# Shaping an antibody interface against RnfH

An arginine on a strand of the protein RnfH stands out in this binding site: the starting antibody holds it with both a salt bridge and a backbone hydrogen bond. All effects on binding described here, like the structures behind them, are computed rather than measured.

Target sequence: MAEPMISIEVAYAAVDRQALIRVQVPQGSTLRAALQASAIGQQFPELDLAACPVGIFGKQVSDPEQHVIQAGDRIEVYRPLLADPKEVRRLRAAKAAEARKRES

Starting antibody Fv: VH: QVQLVQSGAEVKKPGASVKVSCKASGYTFTSYEIHWVRQAPGQGLEWMGYIVPDNGVTNYHQNFKDRVTMTRDTSISTAYMELSRLRSDDTAVYYCARGNTEFNIGIGMNPWGQGTTVTVSS VL: DIVMSQSPSSLSASVGDRVTITCKSSQSVYSSVFGKNELAWYQQKPGKSPKLLIYWASTLQSGVPDRFSGSGSGTDFTLTISSLQPEDFATYYCQQDYKQDTFGQGTKLEIK

The predicted pose of the binder on its target:
């Protein structure tokens, strides 16, 4: 059974690097579910995809767990307010070590 | 050297289909989207859509959505664009172009293929 | 679609002139995530593929002469050639990719 799919984008800019990821997700997906499906967390393991602030085309979404994404939307992941660079480096190191253990 | 090399010129009759190939070299094919853009004689550039080679995701402009199919074969680093039910006003040069950035950000397109002339005539 | 309108449609200029080409979008192409305008400029010479000149509205692509520059924000953008050279005879296109990509209709630059 093929479920209908829609094409969306996910954009994120950290302090040192940026990405725009293009993915298909099931029609009817919430913003948060689409974000989880996008692989953006693999490129930016410091992101808390369950809690990070997000928007669509310049407008922040207040309830991304309920917001249904539409075809052609760009999910914009905002950096956490007052992010501590030392904490970001620590989270990246921890997630990279965890990923190596799973793939070894 | 990053290159996109396209298949040769095609002459088709109305109602037929054309499939243009775009072979990539000099970079990791699955890390960048491939766009297709056409240019009718004496006219400007018209974006047709893109494909993401890693997962096959496509995005087609509404004007082509029901006639265009974009595919890829990652084993030979090649993207394809097929346009069906050709009309005389589909006569154009068809370009493939890679998205431009190191972090898979499709801001602009670089490089472009050399173009494939498709002529649709009765 | 975001409509991209270029001005002028054509112009003639002499070697050494400062040339300005404008591009206006029907809605903003500024990305708050990237902090930049999602606008590119291309040069296309007769019989050739387009060549990327500028992306992010003002960032010069590697290998492009520094006489080319881009400026503007939001909806109004400018490509400037500070001292026109004979090899700059071409058609210039702006392009946005904030939403589905669209191109301006082109500006043909003729050298006197």

Binder residues carry H: for the heavy chain or L: for the light chain, and target residues have no prefix. Numbering is sequential along each chain. The light chain meets that arginine, R74, while the heavy chain gathers around another, R22. Each trial makes one change to the template, the best design so far.

## The light chain around R74

Problem 1. L:S31, in CDR-L1, only grazes R74. What does L:S31E do?

Solution. Predicted binding is weaker, and the template stays. Glutamate might seem a natural partner for arginine, but the variant cannot be placed reliably on the target, so the cause is unclear.

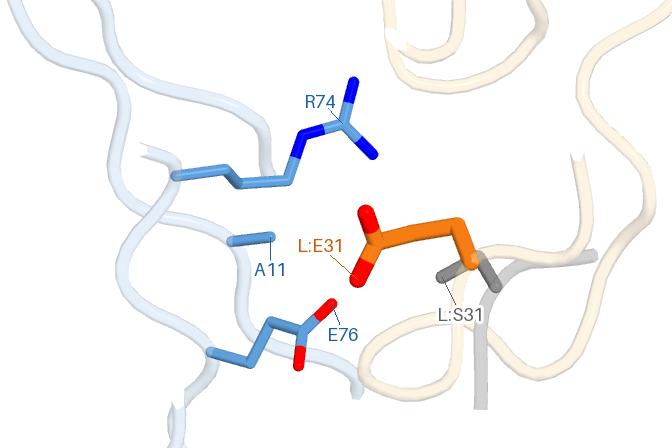
L:S31E laid onto the template's pose, with the old side chain gray, the new one orange and target residues A11, R74 and E76 blue. These views use one predicted model apiece and draw its polar contacts as dashes; the discussion ignores those that don't recur across predictions.

Problem 2. L:Y98, in CDR-L3, rests against F57 and hydrogen bonds to R74 through its backbone. How does L:Y98H fare?

Solution. The variant is inferior by the score, and its binding geometry is uncertain. Histidine's smaller, more polar ring may be a poorer partner for F57.

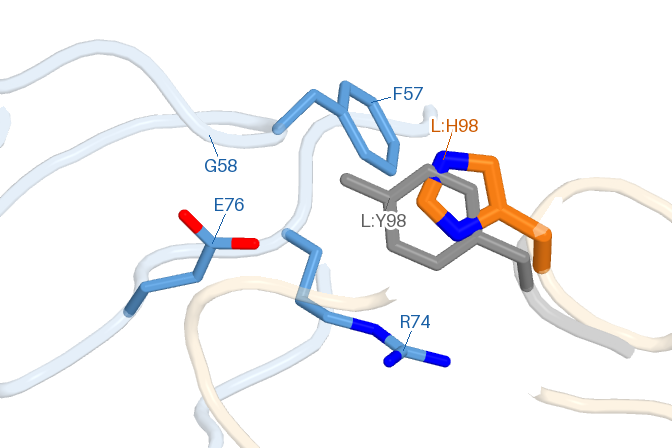
L:Y98H laid onto the template's pose, near F57, G58, R74 and E76.

Problem 3. L:S32, in CDR-L1, lightly brushes E76 and Y78. What follows from L:S32E?

Solution. The predicted effect is negative. No dependable pose emerges, although repulsion between the new carboxylate and E76 is a plausible cause.

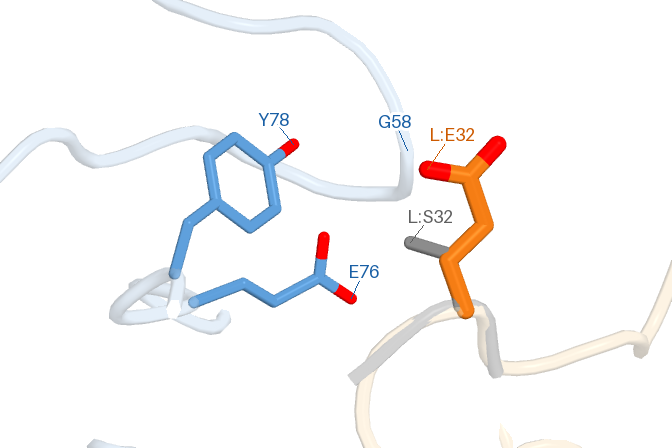
L:S32E with target residues G58, E76 and Y78.

## CDR-H2 and the partners of R74

Problem 4. H:T58, in CDR-H2, makes a backbone hydrogen bond to S7. Does H:T58S, which removes a methyl group, matter?

Solution. It does: predicted binding is weaker, with no well-defined complex. Serine offers the same backbone atoms as threonine, so the known contact does not explain the loss.

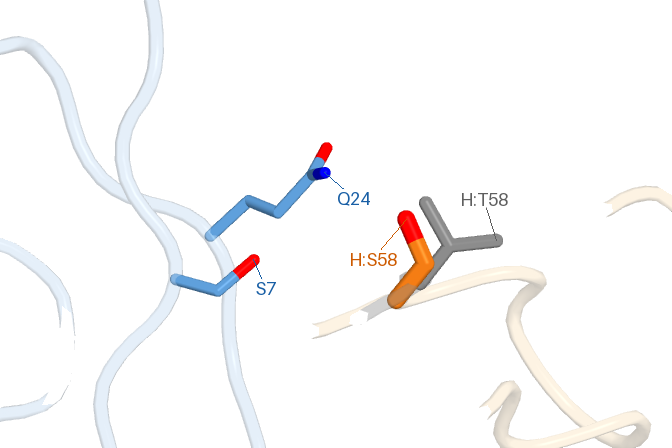
H:T58S with target residues S7 and Q24.

Problem 5. Next door, H:V57 lies against V23 and Q24. What is the effect of H:V57Y?

Solution. By the score, tyrosine is inferior. Its contacts cannot be assigned with confidence, but the large ring may crowd a spot that suits compact valine.

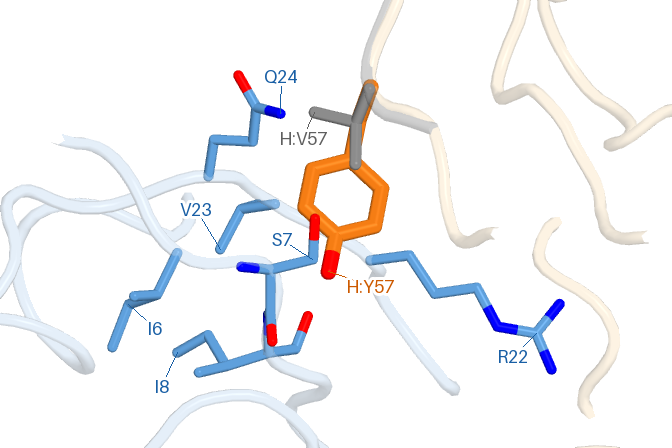
H:V57Y laid onto the template's pose, near S7, R22, V23 and Q24.

Problem 6. The template still has H:T58 and its backbone bond to S7. What happens with H:T58P?

Solution. The change has a negative predicted effect and leaves the pose unresolved. Proline restricts backbone angles and lacks an amide hydrogen, either of which could disturb this segment. Serine also loses ground here, so those features may be only part of the story.

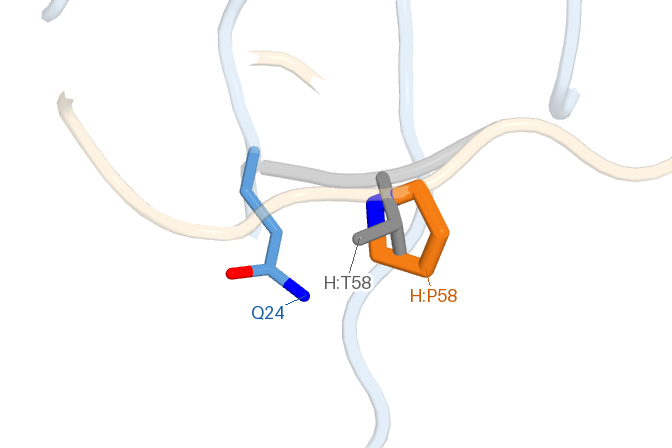
H:T58P with target residue Q24.

Problem 7. L:E38, in CDR-L1, forms the salt bridge with R74. How does L:E38Y compare?

Solution. Predicted binding weakens, and no trustworthy arrangement is found. Tyrosine can stack against arginine, but it gives up the negative charge and adds bulk. Either could account for the result.

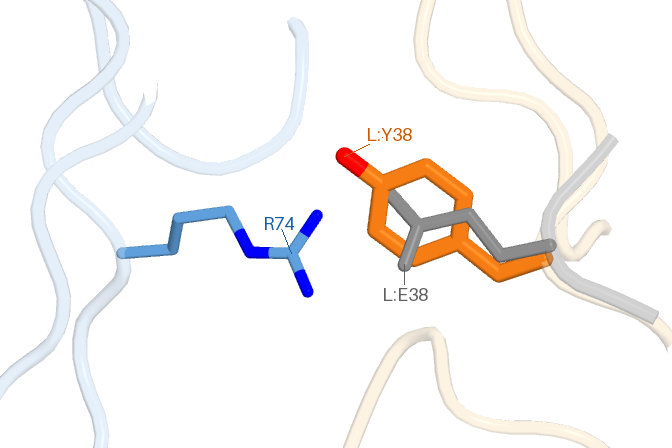
L:E38Y laid onto the template's pose, beside R74.

Problem 8. H:T58H puts a ring on the residue whose backbone bonds to S7. What is the result?

Solution. The predicted effect is neutral, and the template keeps threonine. H:H58 preserves the bond to S7. A backbone contact can plausibly accept different side chains, though that does not explain why histidine is tolerated and serine is not.

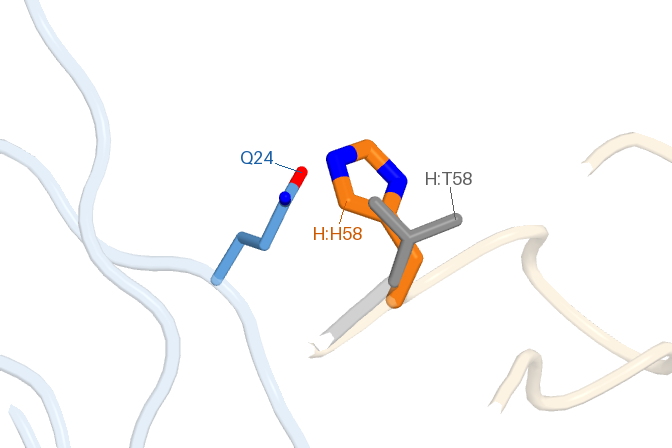
H:T58H with target residue Q24.

## CDR-L3 beside F57

Problem 9. L:Y98 leans on F57 while its backbone bonds to R74. What does L:Y98R bring?

Solution. Arginine is inferior by the score, with no reliable pose to inspect. A positive charge near R74 may be unwelcome. Since histidine also falls short, the simpler inference is that this position favors tyrosine's large, neutral ring.

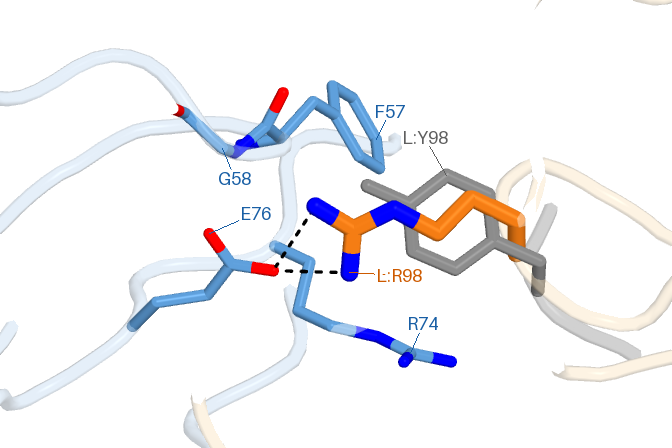
L:Y98R with target residues F57, G58, R74 and E76.

Problem 10. L:Q100 has no lasting contact with the target. Does L:Q100G make a difference?

Solution. Predicted binding is much stronger, and this variant becomes the template. Glycine makes no consistent contact either, but H:F103 in CDR-H3 now rests on A19. The benefit is probably indirect: removing the side chain or freeing the backbone may let neighboring loops settle against the target.

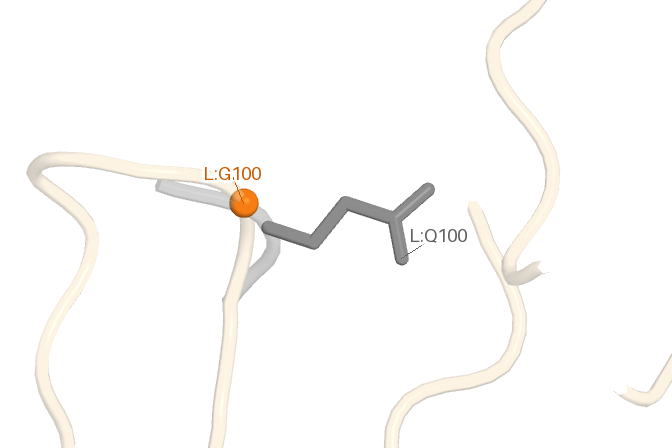
L:Q100G, with no target residue close enough to be drawn.

Problem 11. L:K99 lies against F57. What happens with L:K99W?

Solution. The predicted effect is strongly negative, and the binder's placement becomes uncertain. Lysine's slender, flexible chain can lie along an aromatic face, whereas tryptophan's rigid double ring may not fit the same space.

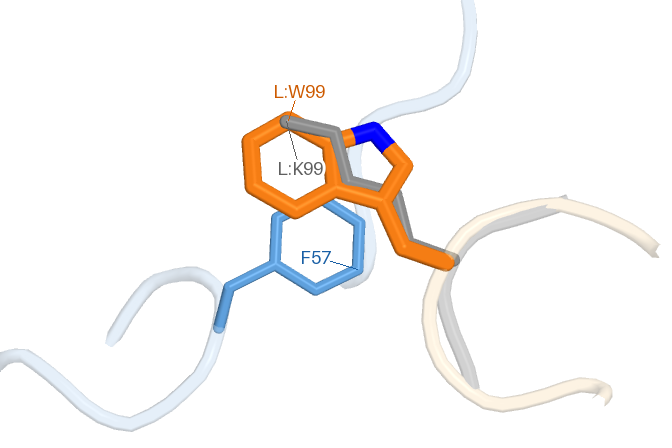
L:K99W with target residue F57.

Problem 12. L:D97 hydrogen bonds to R74 through its backbone. How does L:D97S fare?

Solution. Serine is superior by the score and joins L:Q100G in the template. The backbone bond to R74 remains. Aspartate makes no salt bridge here, so its charge may be dispensable, and a small neutral side chain may sit more comfortably in the loop. The contacts alone do not explain the gain.

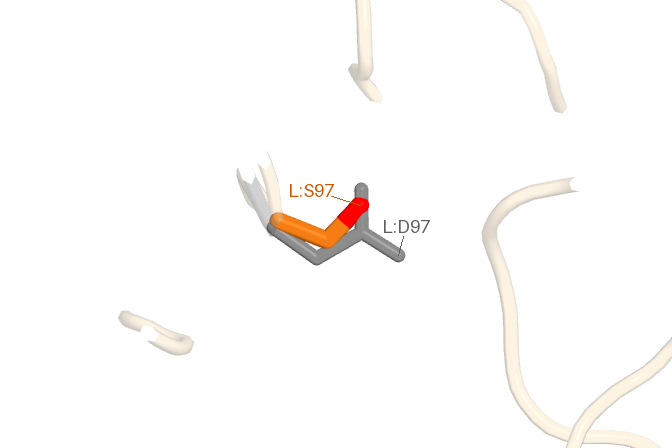
L:D97S with the old binder laid onto the new pose and no target residue close enough to be drawn.

## CDR-H3 and CDR-L1

Problem 13. H:I105, in CDR-H3, touches Q18 and L20 in the current template. What does H:I105P do?

Solution. The predicted effect is positive, and the change is carried forward. Proline touches only L20, but H:F103 gains a backbone hydrogen bond to Q18, and L:Y98 now presses against R74. Proline may hold the loop in a shape that suits this target strand.

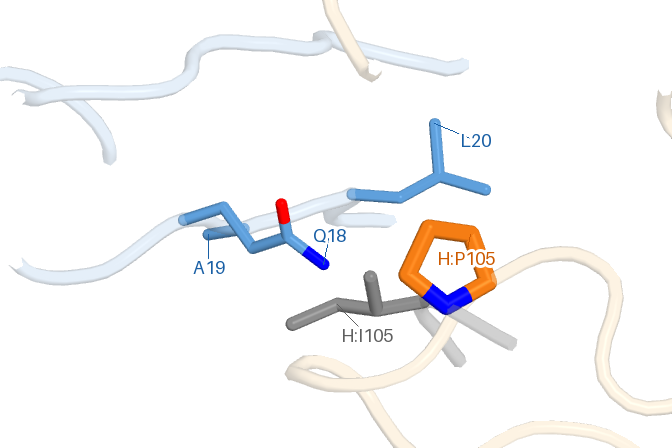
H:I105P with target residues Q18, A19 and L20.

Problem 14. L:G35, in CDR-L1, makes no persistent contact with RnfH. What comes of L:G35K?

Solution. Predicted binding is about the same, so glycine stays. Lysine finds no stable partner on the target and may simply point into solvent.

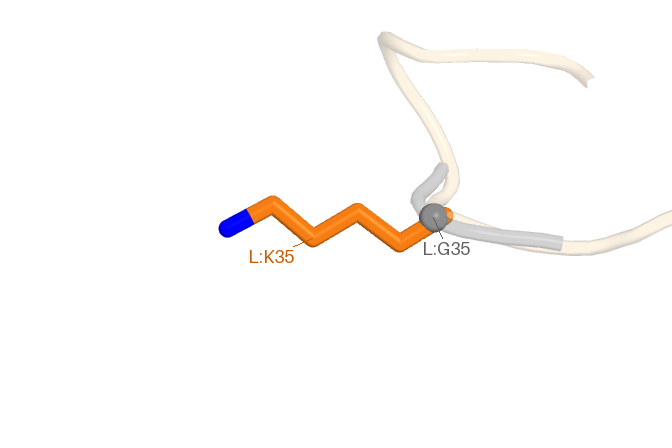
L:G35K, with no target residue close enough to be drawn.

Problem 15. L:F34 covers A11, A13, Q18, A19 and L20. How does L:F34M compare?

Solution. It is far inferior by the score. Methionine still reaches A11, Q18 and L20 but loses A13 and A19. Small alanine side chains likely leave a shallow surface that a broad, flat ring covers better than a flexible chain.

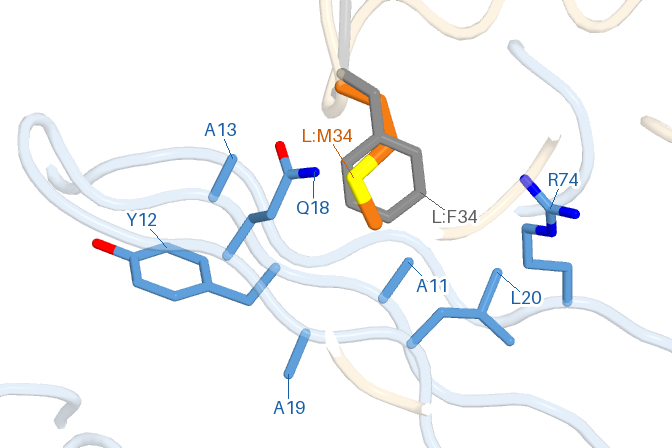
L:F34M with target residues including A11, A13, Q18, A19 and L20.

## The contacts at F57 and R22

Problem 16. L:K99 still rests on F57. What is the effect of L:K99V?

Solution. Predicted binding is much weaker. The pose shifts, and valine meets the target's A99 instead of F57. H:V57 loses R22 and V23, while L:Y98 loses its backbone bond to R74. Taken with the tryptophan result, this suggests that hydrophobicity cannot replace lysine's reach, flexibility or charge.

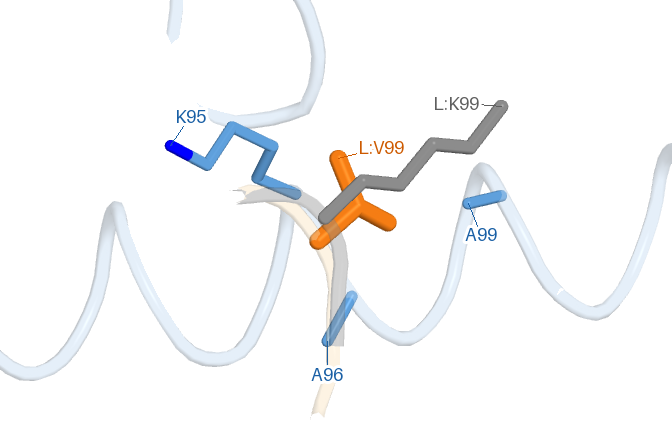
L:K99V with the old binder laid onto the new pose, near target residues K95, A96 and A99.

Problem 17. H:E33, in CDR-H1, lies against R22 and forms a salt bridge with it. What follows from H:E33Q?

Solution. The two designs are about level by the score, and the template is retained. Glutamine stays against R22 without the salt bridge, and H:Y50 moves its hydrogen bond from R22 to E9. Preserved packing and the new bond may offset the lost charge pair.

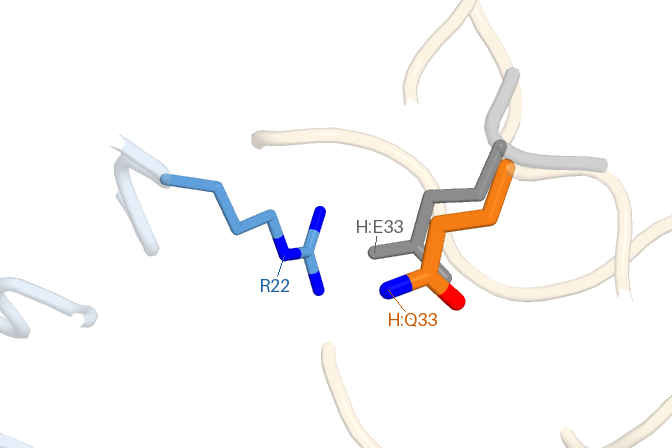
H:E33Q with target residue R22.

## The whole interface

The best design combines L:Q100G, L:D97S and H:I105P. Its predicted binding is much stronger than that of the start, and its interface is modelled with confidence.

Final sequence: VH: QVQLVQSGAEVKKPGASVKVSCKASGYTFTSYEIHWVRQAPGQGLEWMGYIVPDNGVTNYHQNFKDRVTMTRDTSISTAYMELSRLRSDDTAVYYCARGNTEFNPGIGMNPWGQGTTVTVSS VL: DIVMSQSPSSLSASVGDRVTITCKSSQSVYSSVFGKNELAWYQQKPGKSPKLLIYWASTLQSGVPDRFSGSGSGTDFTLTISSLQPEDFATYYCQQSYKGDTFGQGTKLEIK

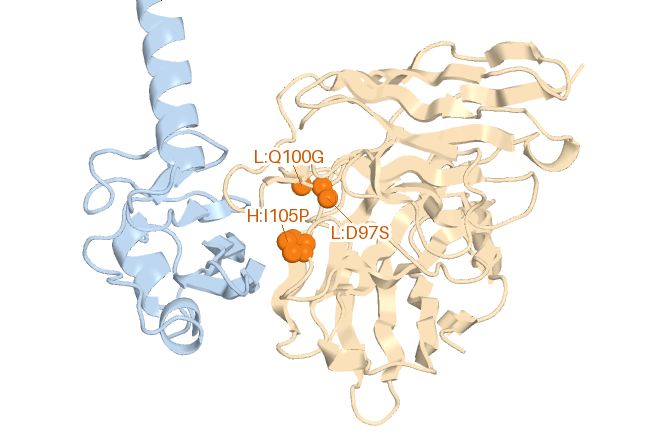
The final complex, with the target pale blue, the binder pale orange and the side chains that differ from the start as orange spheres.

On the light chain, the predictions favor two aromatic residues. L:F34, helped by L:V33, covers the alanine-rich patch around A11 and A13. L:Y98 lies against F57 and R74 and hydrogen bonds to R74, E76 and the backbone of G58. Glutamate is preferred at L:E38, opposite R74, and lysine at L:K99, beside F57. Small, neutral residues are favored at L:S97 and L:G100, probably for the loop shape they allow.

On the heavy chain, H:E33, H:Y50, H:V52 and the compact H:V57 surround R22, where the salt bridge appears optional. Backbone hydrogen bonds link H:T58 to S7, H:E102 to L20 and H:F103 to Q18. H:E102 also contacts I21 and Q43, and proline is favored at H:P105, against L20.

The predictions argue against glutamate at L:S31 or L:S32, tyrosine at H:V57 or L:E38, serine or proline at H:T58, and histidine or arginine at L:Y98. They weigh heavily against trading the ring of L:F34 for methionine, or the long, flexible side chain of L:K99 for tryptophan or valine.